The binder covers a largely helical surface on the N-terminal domain of an AP2-like integrase from Eubacteriales, along with a short strand and neighbouring loops. Nonpolar side chains, including a tryptophan, lie there among lysines and acidic residues. The binder is a nanobody, with binding loops CDR1, CDR2 and CDR3, and both chains are numbered sequentially.

Target sequence: MVYKDSKNGKYRGCFSAGGKRVKLKYWNTPEEAFTEYKTVKEKIIKEYAERYRGQIDEKVYNAMMEWEIEITD

Starting nanobody: QVQLVESGGGLVQAGGSLRLSCAASGFTSNIIAIRWYRQAPGKEREWVAAIEIKNGGTYYADSVKGRFTISRDNAKNTVYLQMNSLKPEDTAVYYCNVISLGFDITLREYWGQGTQVTVSA

Modelled complex:
Amino acid sequence: MVYKDSKNGKYRGCFSAGGKRVKLKYWNTPEEAFTEYKTVKEKIIKEYAERYRGQIDEKVYNAMMEWEIEITD
Amino acid sequence: QVQLVESGGGLVQAGGSLRLSCAASGFTSNIIAIRWYRQAPGKEREWVAAIEIKNGGTYYADSVKGRFTISRDNAKNTVYLQMNSLKPEDTAVYYCNVISLGFDITLREYWGQGTQVTVSA
Repeated sequence: MVYKDSKNGKYRGCFSAGGKRVKLKYWNTPEEAFTEYKTVKEKIIKEYAERYRGQIDEKVYNAMMEWEIEITD
Repeated sequence: QVQLVESGGGLVQAGGSLRLSCAASGFTSNIIAIRWYRQAPGKEREWVAAIEIKNGGTYYADSVKGRFTISRDNAKNTVYLQMNSLKPEDTAVYYCNVISLGFDITLREYWGQGTQVTVSA
């Protein structure tokens, strides 16, 4: 998700992947932070889809490869 | 709390119809697909049908194609299985199944308790 840092007033994307916390760059607007968040998270989802290949059915694999991160208001 | 609640099972004569519902609630993560499985007495659980949430794609096991239709209420995470032209061979406990993509990019699978469908000759 995109968060506002209370100390600097800037925005960043944060999420977890594989038990590790991922903290992205600071941006002046939430829209800029979301653009980075979407790009990075979609890339990681595709990497995980490849790790699961052979363990999940093809339809689930394709859904992950085509996944589009959406902004939640 | 994540919940899957199946309903709509019952006893029906061969050639009849039933409509199963699966209400999925408490999901804060992204649902990839909602699926139906069934298990007849003495048999392994088998896949029946699936709907992909993002694209609406529907898929069926060969044994039910043309007779069963999976659909979704877009306003809710509720999925239906319309079962027509029922045969005694369709007798089973029907399970709703959800596969979701957690915010931590972990695949998670959830099962309902099942609903009994009995088709009499």

Every structure and outcome here comes from computer prediction, and none from experiment.

At the outset, the binder's Asn30, Ile32, Lys54 and Leu101 gather around target Trp67. Binder Ile105 and Leu107 rest on nonpolar parts of the target's helices, while binder Arg35 and Lys54 form salt bridges with target Asp57 and Glu70, respectively. Each step mutates the current lead, the best nanobody so far, and is compared with it.

The first step changes leucine 101 to phenylalanine, aspartate 104 to asparagine and isoleucine 105 to valine, all in CDR3, and the modelled interface deteriorates. In the lead, Leu101 touches target Ile45 and Trp67, Asp104 touches target Ser16, and Ile105 lies against target Lys41, Ile44, Ile45 and Tyr48. The variant cannot be placed reliably. Reshaping the nonpolar side chains may spoil their fit, but no single mutation can be blamed.

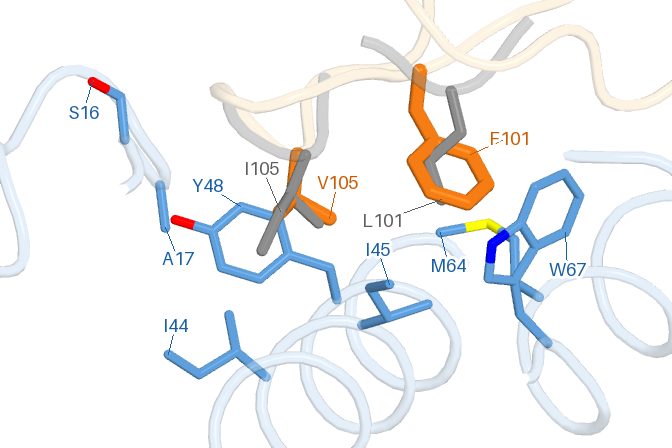
Isoleucine 105 to valine and leucine 101 to phenylalanine, with old side chains in gray, new ones in orange and target residues, including Ile45, Tyr48 and Trp67, in blue. These views use one predicted model apiece and draw its polar contacts as dashes; the text counts only contacts that most of the models share.

With arginine 35 to valine, aspartate 104 to arginine and leucine 107 to tyrosine, the modelled interface deteriorates sharply. No dependable binding arrangement emerges. Valine cannot reproduce the salt bridge to target Asp57, position 104 reverses its charge, and tyrosine brings a larger, more polar group to where leucine meets target Tyr52, Ile56, Val60 and Met64. Any of these could contribute.

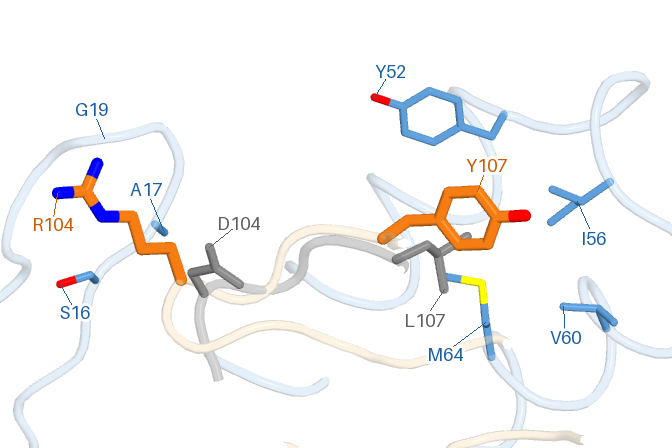
Leucine 107 to tyrosine and aspartate 104 to arginine, with target Ser16, Tyr52, Ile56 and Met64.

Alanine 33 to methionine, in CDR1, improves the modelled interface. Alanine makes no consistent contact, whereas the long, flexible methionine reaches target Lys59, as does the binder's framework residue Trp47 now. Lysine has a hydrocarbon stem suited to such packing, which probably outweighs a new approach between like charges, binder Glu52 and target Glu66. This variant becomes the current lead.

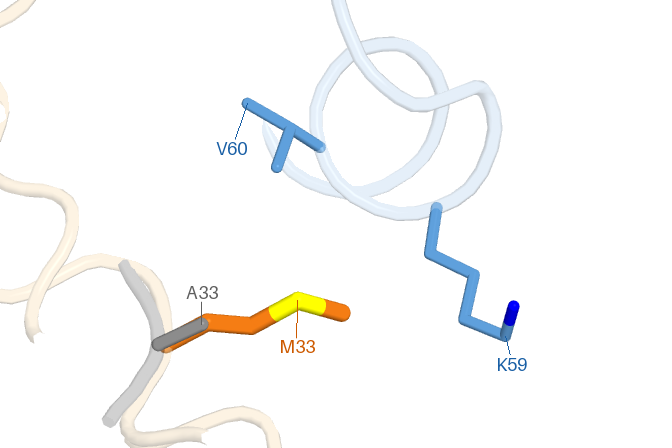
Alanine 33 to methionine, with target Lys59 and Val60.

The next step combines isoleucine 32 to serine, arginine 35 to glutamine and isoleucine 105 to phenylalanine, and the modelled interface deteriorates. Ser32 only grazes target Trp67, and Gln35 contacts target Val60 in place of the salt bridge to Asp57. Phe105 reaches target Tyr37 but gives up Ile45 and Tyr48. The whole binder shifts, with its Met33 leaving target Lys59, so the individual effects are entangled.

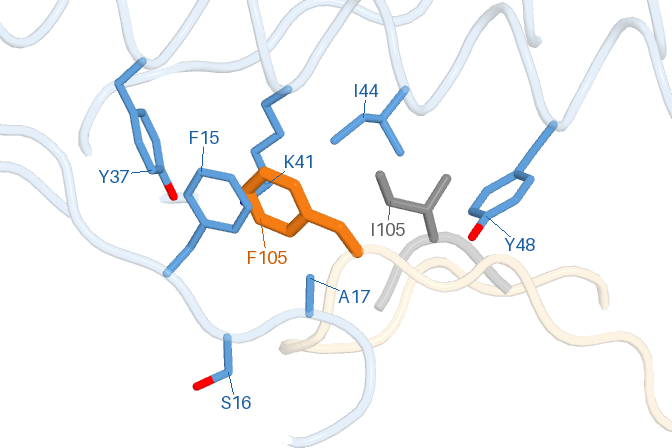
Isoleucine 105 to phenylalanine, with target Phe15, Tyr37, Lys41, Ile44 and Tyr48.

When isoleucine 32 is changed to tryptophan alone, the modelled interface deteriorates severely. Isoleucine sits against target Trp67, but the variant finds no trustworthy placement. The double ring is probably too bulky for this space.

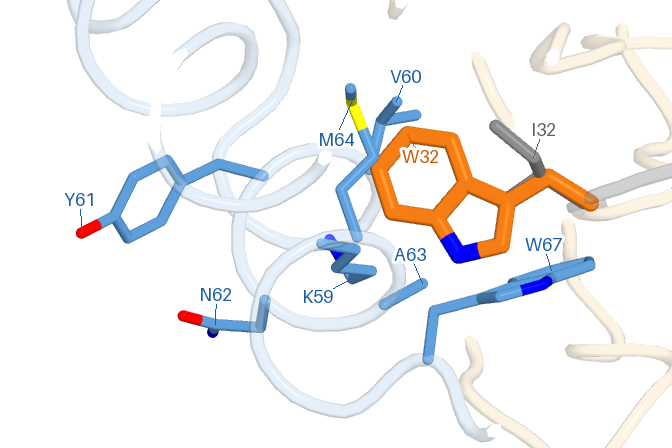
Isoleucine 32 to tryptophan, overlaid on the earlier design's pose, with target Val60, Ala63, Met64 and Trp67.

Changing arginine 35 to tyrosine, in CDR1, improves the modelled interface. The salt bridge to target Asp57 gives way to a hydrogen bond and packing against the same residue. Binder Met33, Ala50 and Glu52 gain contacts with target Val60, Lys59 and Ala63, respectively, although binder Lys54 loses a salt bridge to target Asp73. Tyrosine seems to suit this border between polar and nonpolar surface by offering both a hydroxyl and a ring. It joins Met33 in the current lead.

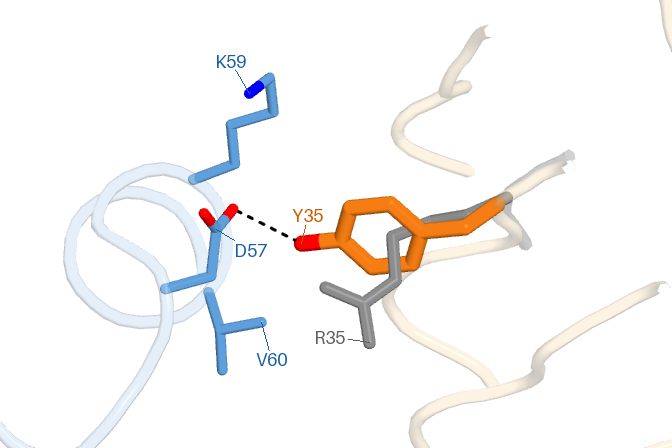
Arginine 35 to tyrosine, with target Asp57, Lys59 and Val60.

Leucine 107 to isoleucine leaves the modelled interface essentially unchanged. The new side chain keeps target Ile56 and Met64 and exchanges Val60 for Tyr52. This patch apparently accepts either isomer, and the lead retains leucine.

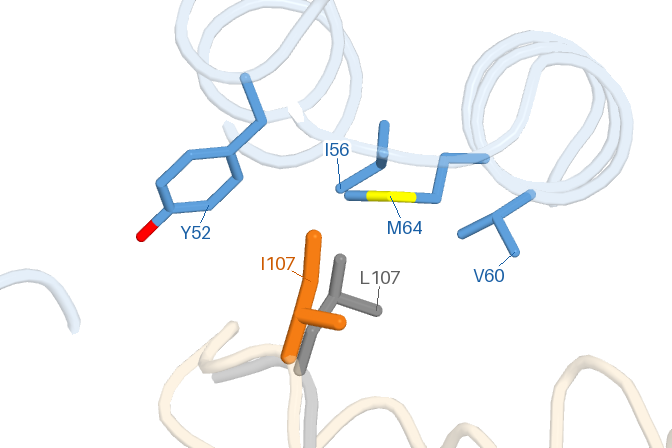
Leucine 107 to isoleucine, with target Tyr52, Ile56, Val60 and Met64.

The modelled interface deteriorates with glutamate 52 to isoleucine, in CDR2. Although the mutation removes a like charge near target Glu66, isoleucine makes no lasting contact, whereas glutamate rests on target Ala63. Binder Met33 also loses target Val60, and binder Trp47 and Ala50 lose target Lys59. The packing that glutamate supports appears to be worth more than relief from repulsion.

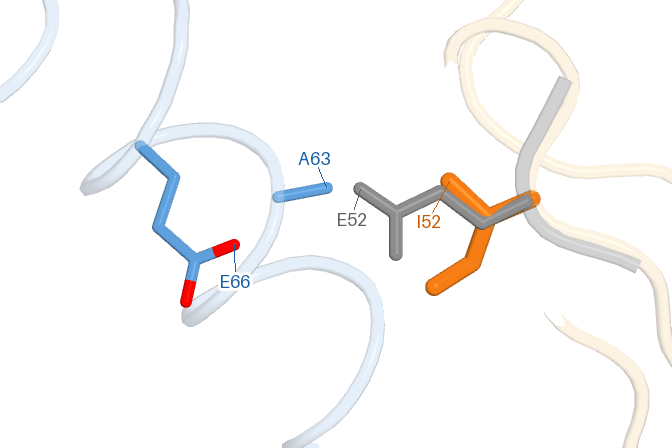
Glutamate 52 to isoleucine, with target Ala63 and Glu66.

Lysine 54 to leucine, also in CDR2, makes the modelled interface deteriorate greatly. Leucine still lies against target Trp67, but it cannot supply lysine's hydrogen bond to the backbone of target Glu68 or its salt bridge to Glu70. The position evidently benefits from both parts of lysine, the nonpolar stem and the charged tip.

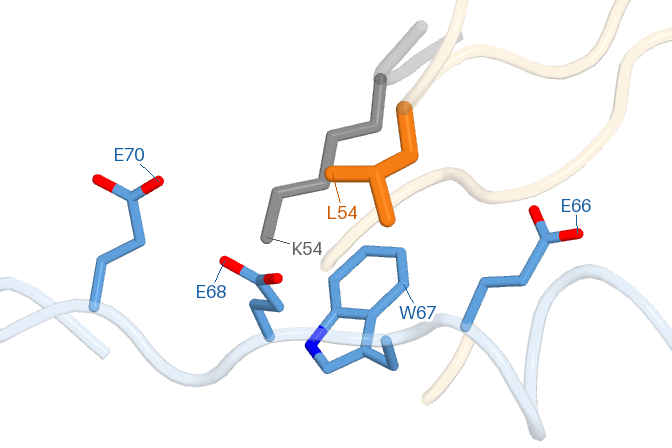
Lysine 54 to leucine, with target Trp67, Glu68 and Glu70.

After leucine 107 to alanine, the modelled interface deteriorates. Alanine touches target Tyr48 and hydrogen-bonds to it through the backbone, but abandons Ile56, Val60 and Met64. Binder Ile32 picks up the latter two, while binder Phe103 loses target Lys41 and Asp73. Since isoleucine is tolerated here, the likely requirement is enough nonpolar bulk to cover the patch.

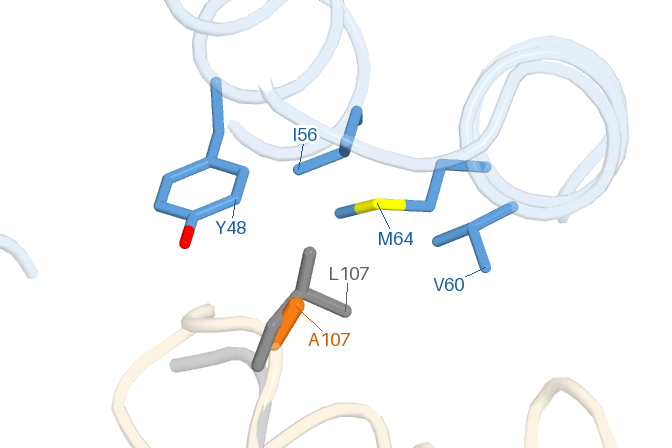
Leucine 107 to alanine, with target Tyr48, Ile56, Val60 and Met64.

Asparagine 30 to serine, glycine 57 to arginine and arginine 108 to lysine together leave the modelled interface about level. Binder Arg57 forms a salt bridge with target Glu66, where glycine has no stable contact. Ser30 stays on target Trp67 but lacks asparagine's hydrogen bond to Asp73, and binder Phe103 again loses Lys41 and Asp73. Position 108 has no regular partner before or after. Gains and losses may cancel, and the lead stands.

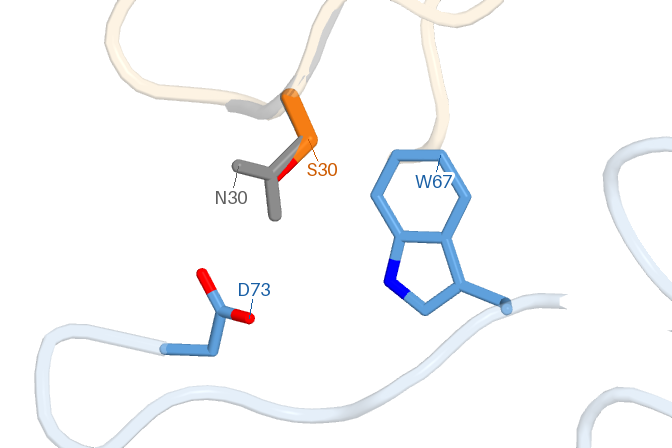
Asparagine 30 to serine, with target Trp67 and Asp73.

With asparagine 30 to phenylalanine, alanine 50 to valine and isoleucine 99 to leucine, the modelled interface deteriorates drastically. The original residues touch target Trp67 and Asp73, Lys59, and Val60, respectively, but the variant's position on the target is uncertain. Crowding or the loss of asparagine's hydrogen bond could be responsible, though the mutations cannot be separated.

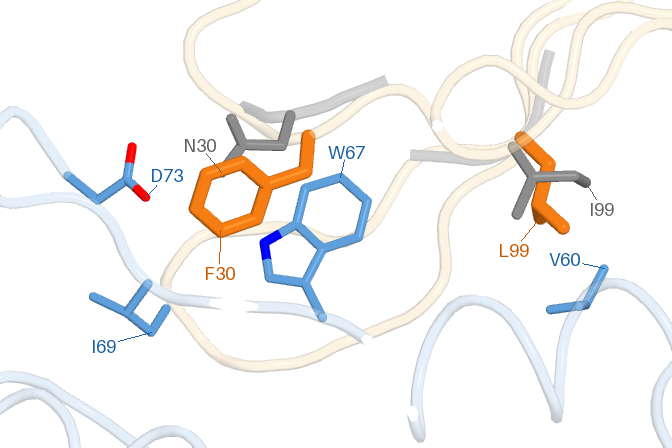
Asparagine 30 to phenylalanine and isoleucine 99 to leucine, with target Val60, Trp67 and Asp73.

On changing aspartate 104 to lysine, the modelled interface deteriorates. Both residues touch target Ser16, so the direct contact does not explain the result. Elsewhere, binder Asn30 loses its hydrogen bond to target Asp73, and the Phe103 backbone loses its bond to target Lys41, suggesting that the loops sit differently.

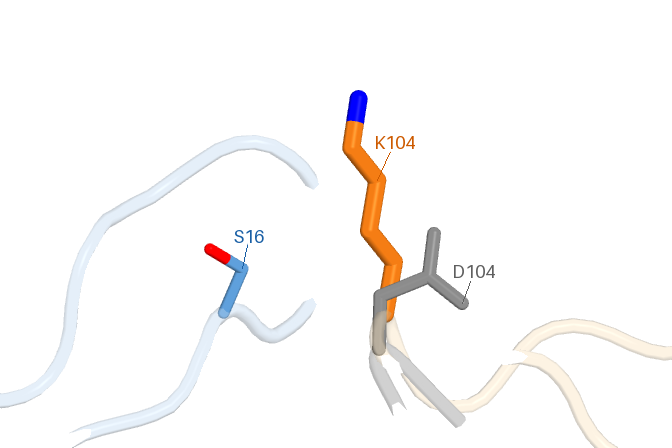
Aspartate 104 to lysine, with target Ser16.

Glycine 57 to arginine, threonine 106 to valine and leucine 107 to isoleucine, made together, improve the modelled interface. Arg57 again pairs with target Glu66, Val106 brushes target Gly18, and Ile107 holds target Ile56 and Met64 while releasing Val60. Binder Asp104 gains a backbone-to-backbone hydrogen bond with Gly18, and binder Leu101 regains target Trp67. The salt bridge and a better seated CDR3 are plausible causes, but Ile107 alone is neutral and the other two are never tested singly. All three enter the current lead.

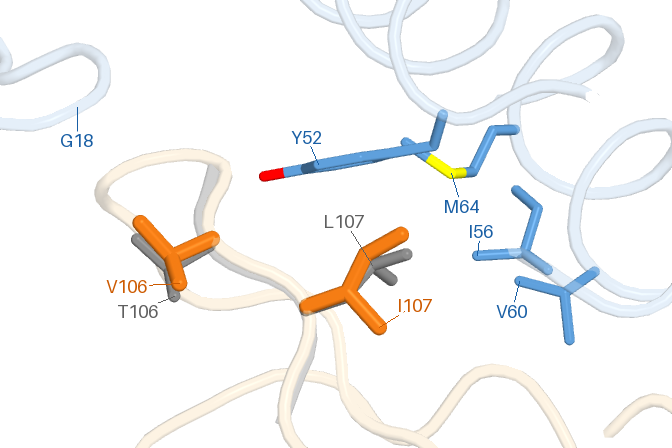
Leucine 107 to isoleucine and threonine 106 to valine, with target Gly18, Ile56 and Met64.

Leucine 101 to glutamate causes the modelled interface to deteriorate steeply. Leucine lies against target Ile45 and Trp67, and without it the prediction settles on no reliable arrangement. Burying a carboxylate among nonpolar groups is probably too costly.

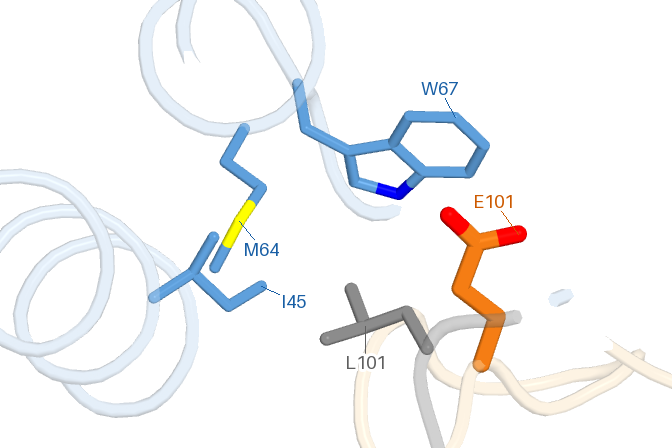
Leucine 101 to glutamate, with target Ile45, Met64 and Trp67.

With aspartate 104 to serine, the modelled interface deteriorates. Serine keeps target Ser16 and the backbone bond to Gly18, and even adds Ala17. Despite other gains, binder Leu101 loses target Trp67, and binder Phe103 loses target Lys41 and Asp73. Aspartate may help hold CDR3 in shape, since its own contacts do not account for its advantage.

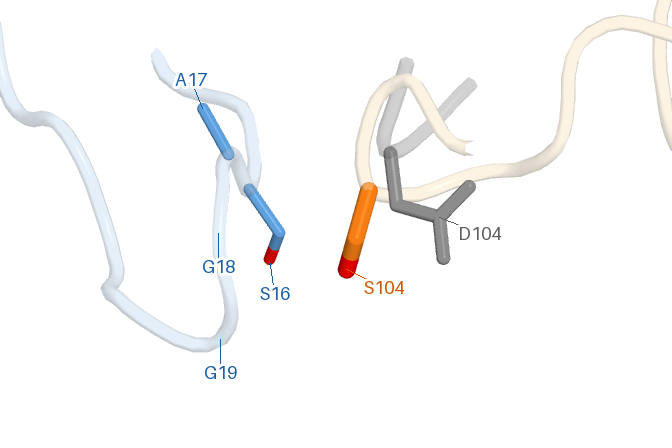
Aspartate 104 to serine, with target Ser16, Ala17 and Gly18.

The best design overall carries Met33, Tyr35, Arg57, Val106 and Ile107. Its interface is predicted with confidence and is greatly improved over the starting model.

Final nanobody: QVQLVESGGGLVQAGGSLRLSCAASGFTSNIIMIYWYRQAPGKEREWVAAIEIKNGRTYYADSVKGRFTISRDNAKNTVYLQMNSLKPEDTAVYYCNVISLGFDIVIREYWGQGTQVTVSA

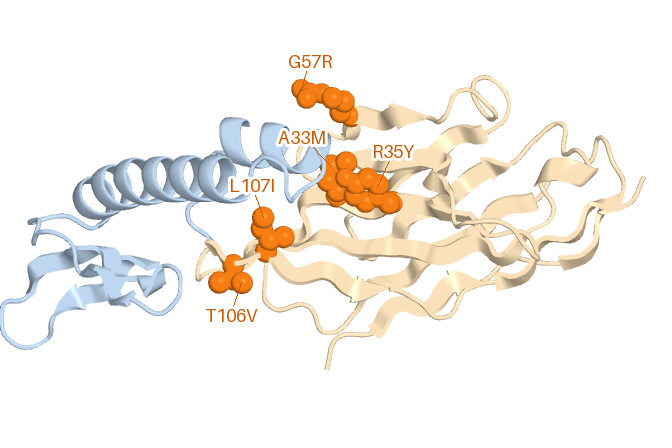
The final complex, with the target in pale blue, the binder in pale orange and side chains that differ from the start as orange spheres.

Against this target, the predictions favor medium-sized aliphatic side chains on the nonpolar surface: binder Ile32 and Leu101 at target Trp67, Ile105 along target Ile44, Ile45 and Tyr48, and leucine or isoleucine at 107 on target Ile56 and Met64. They also favor binder Met33 reaching target Lys59 and Val60, and Tyr35 both packing and hydrogen-bonding at target Asp57. The target's acidic edge suits long, positive side chains, clearly binder Lys54 at Glu70 and more tentatively Arg57 at Glu66. Binder Glu52 and Asp104 are worth retaining, as every variant that replaces them fares worse. The models disfavor a bulky ring at binder position 32, a negative charge at 101, a very small residue at 107 and a purely nonpolar one at 54.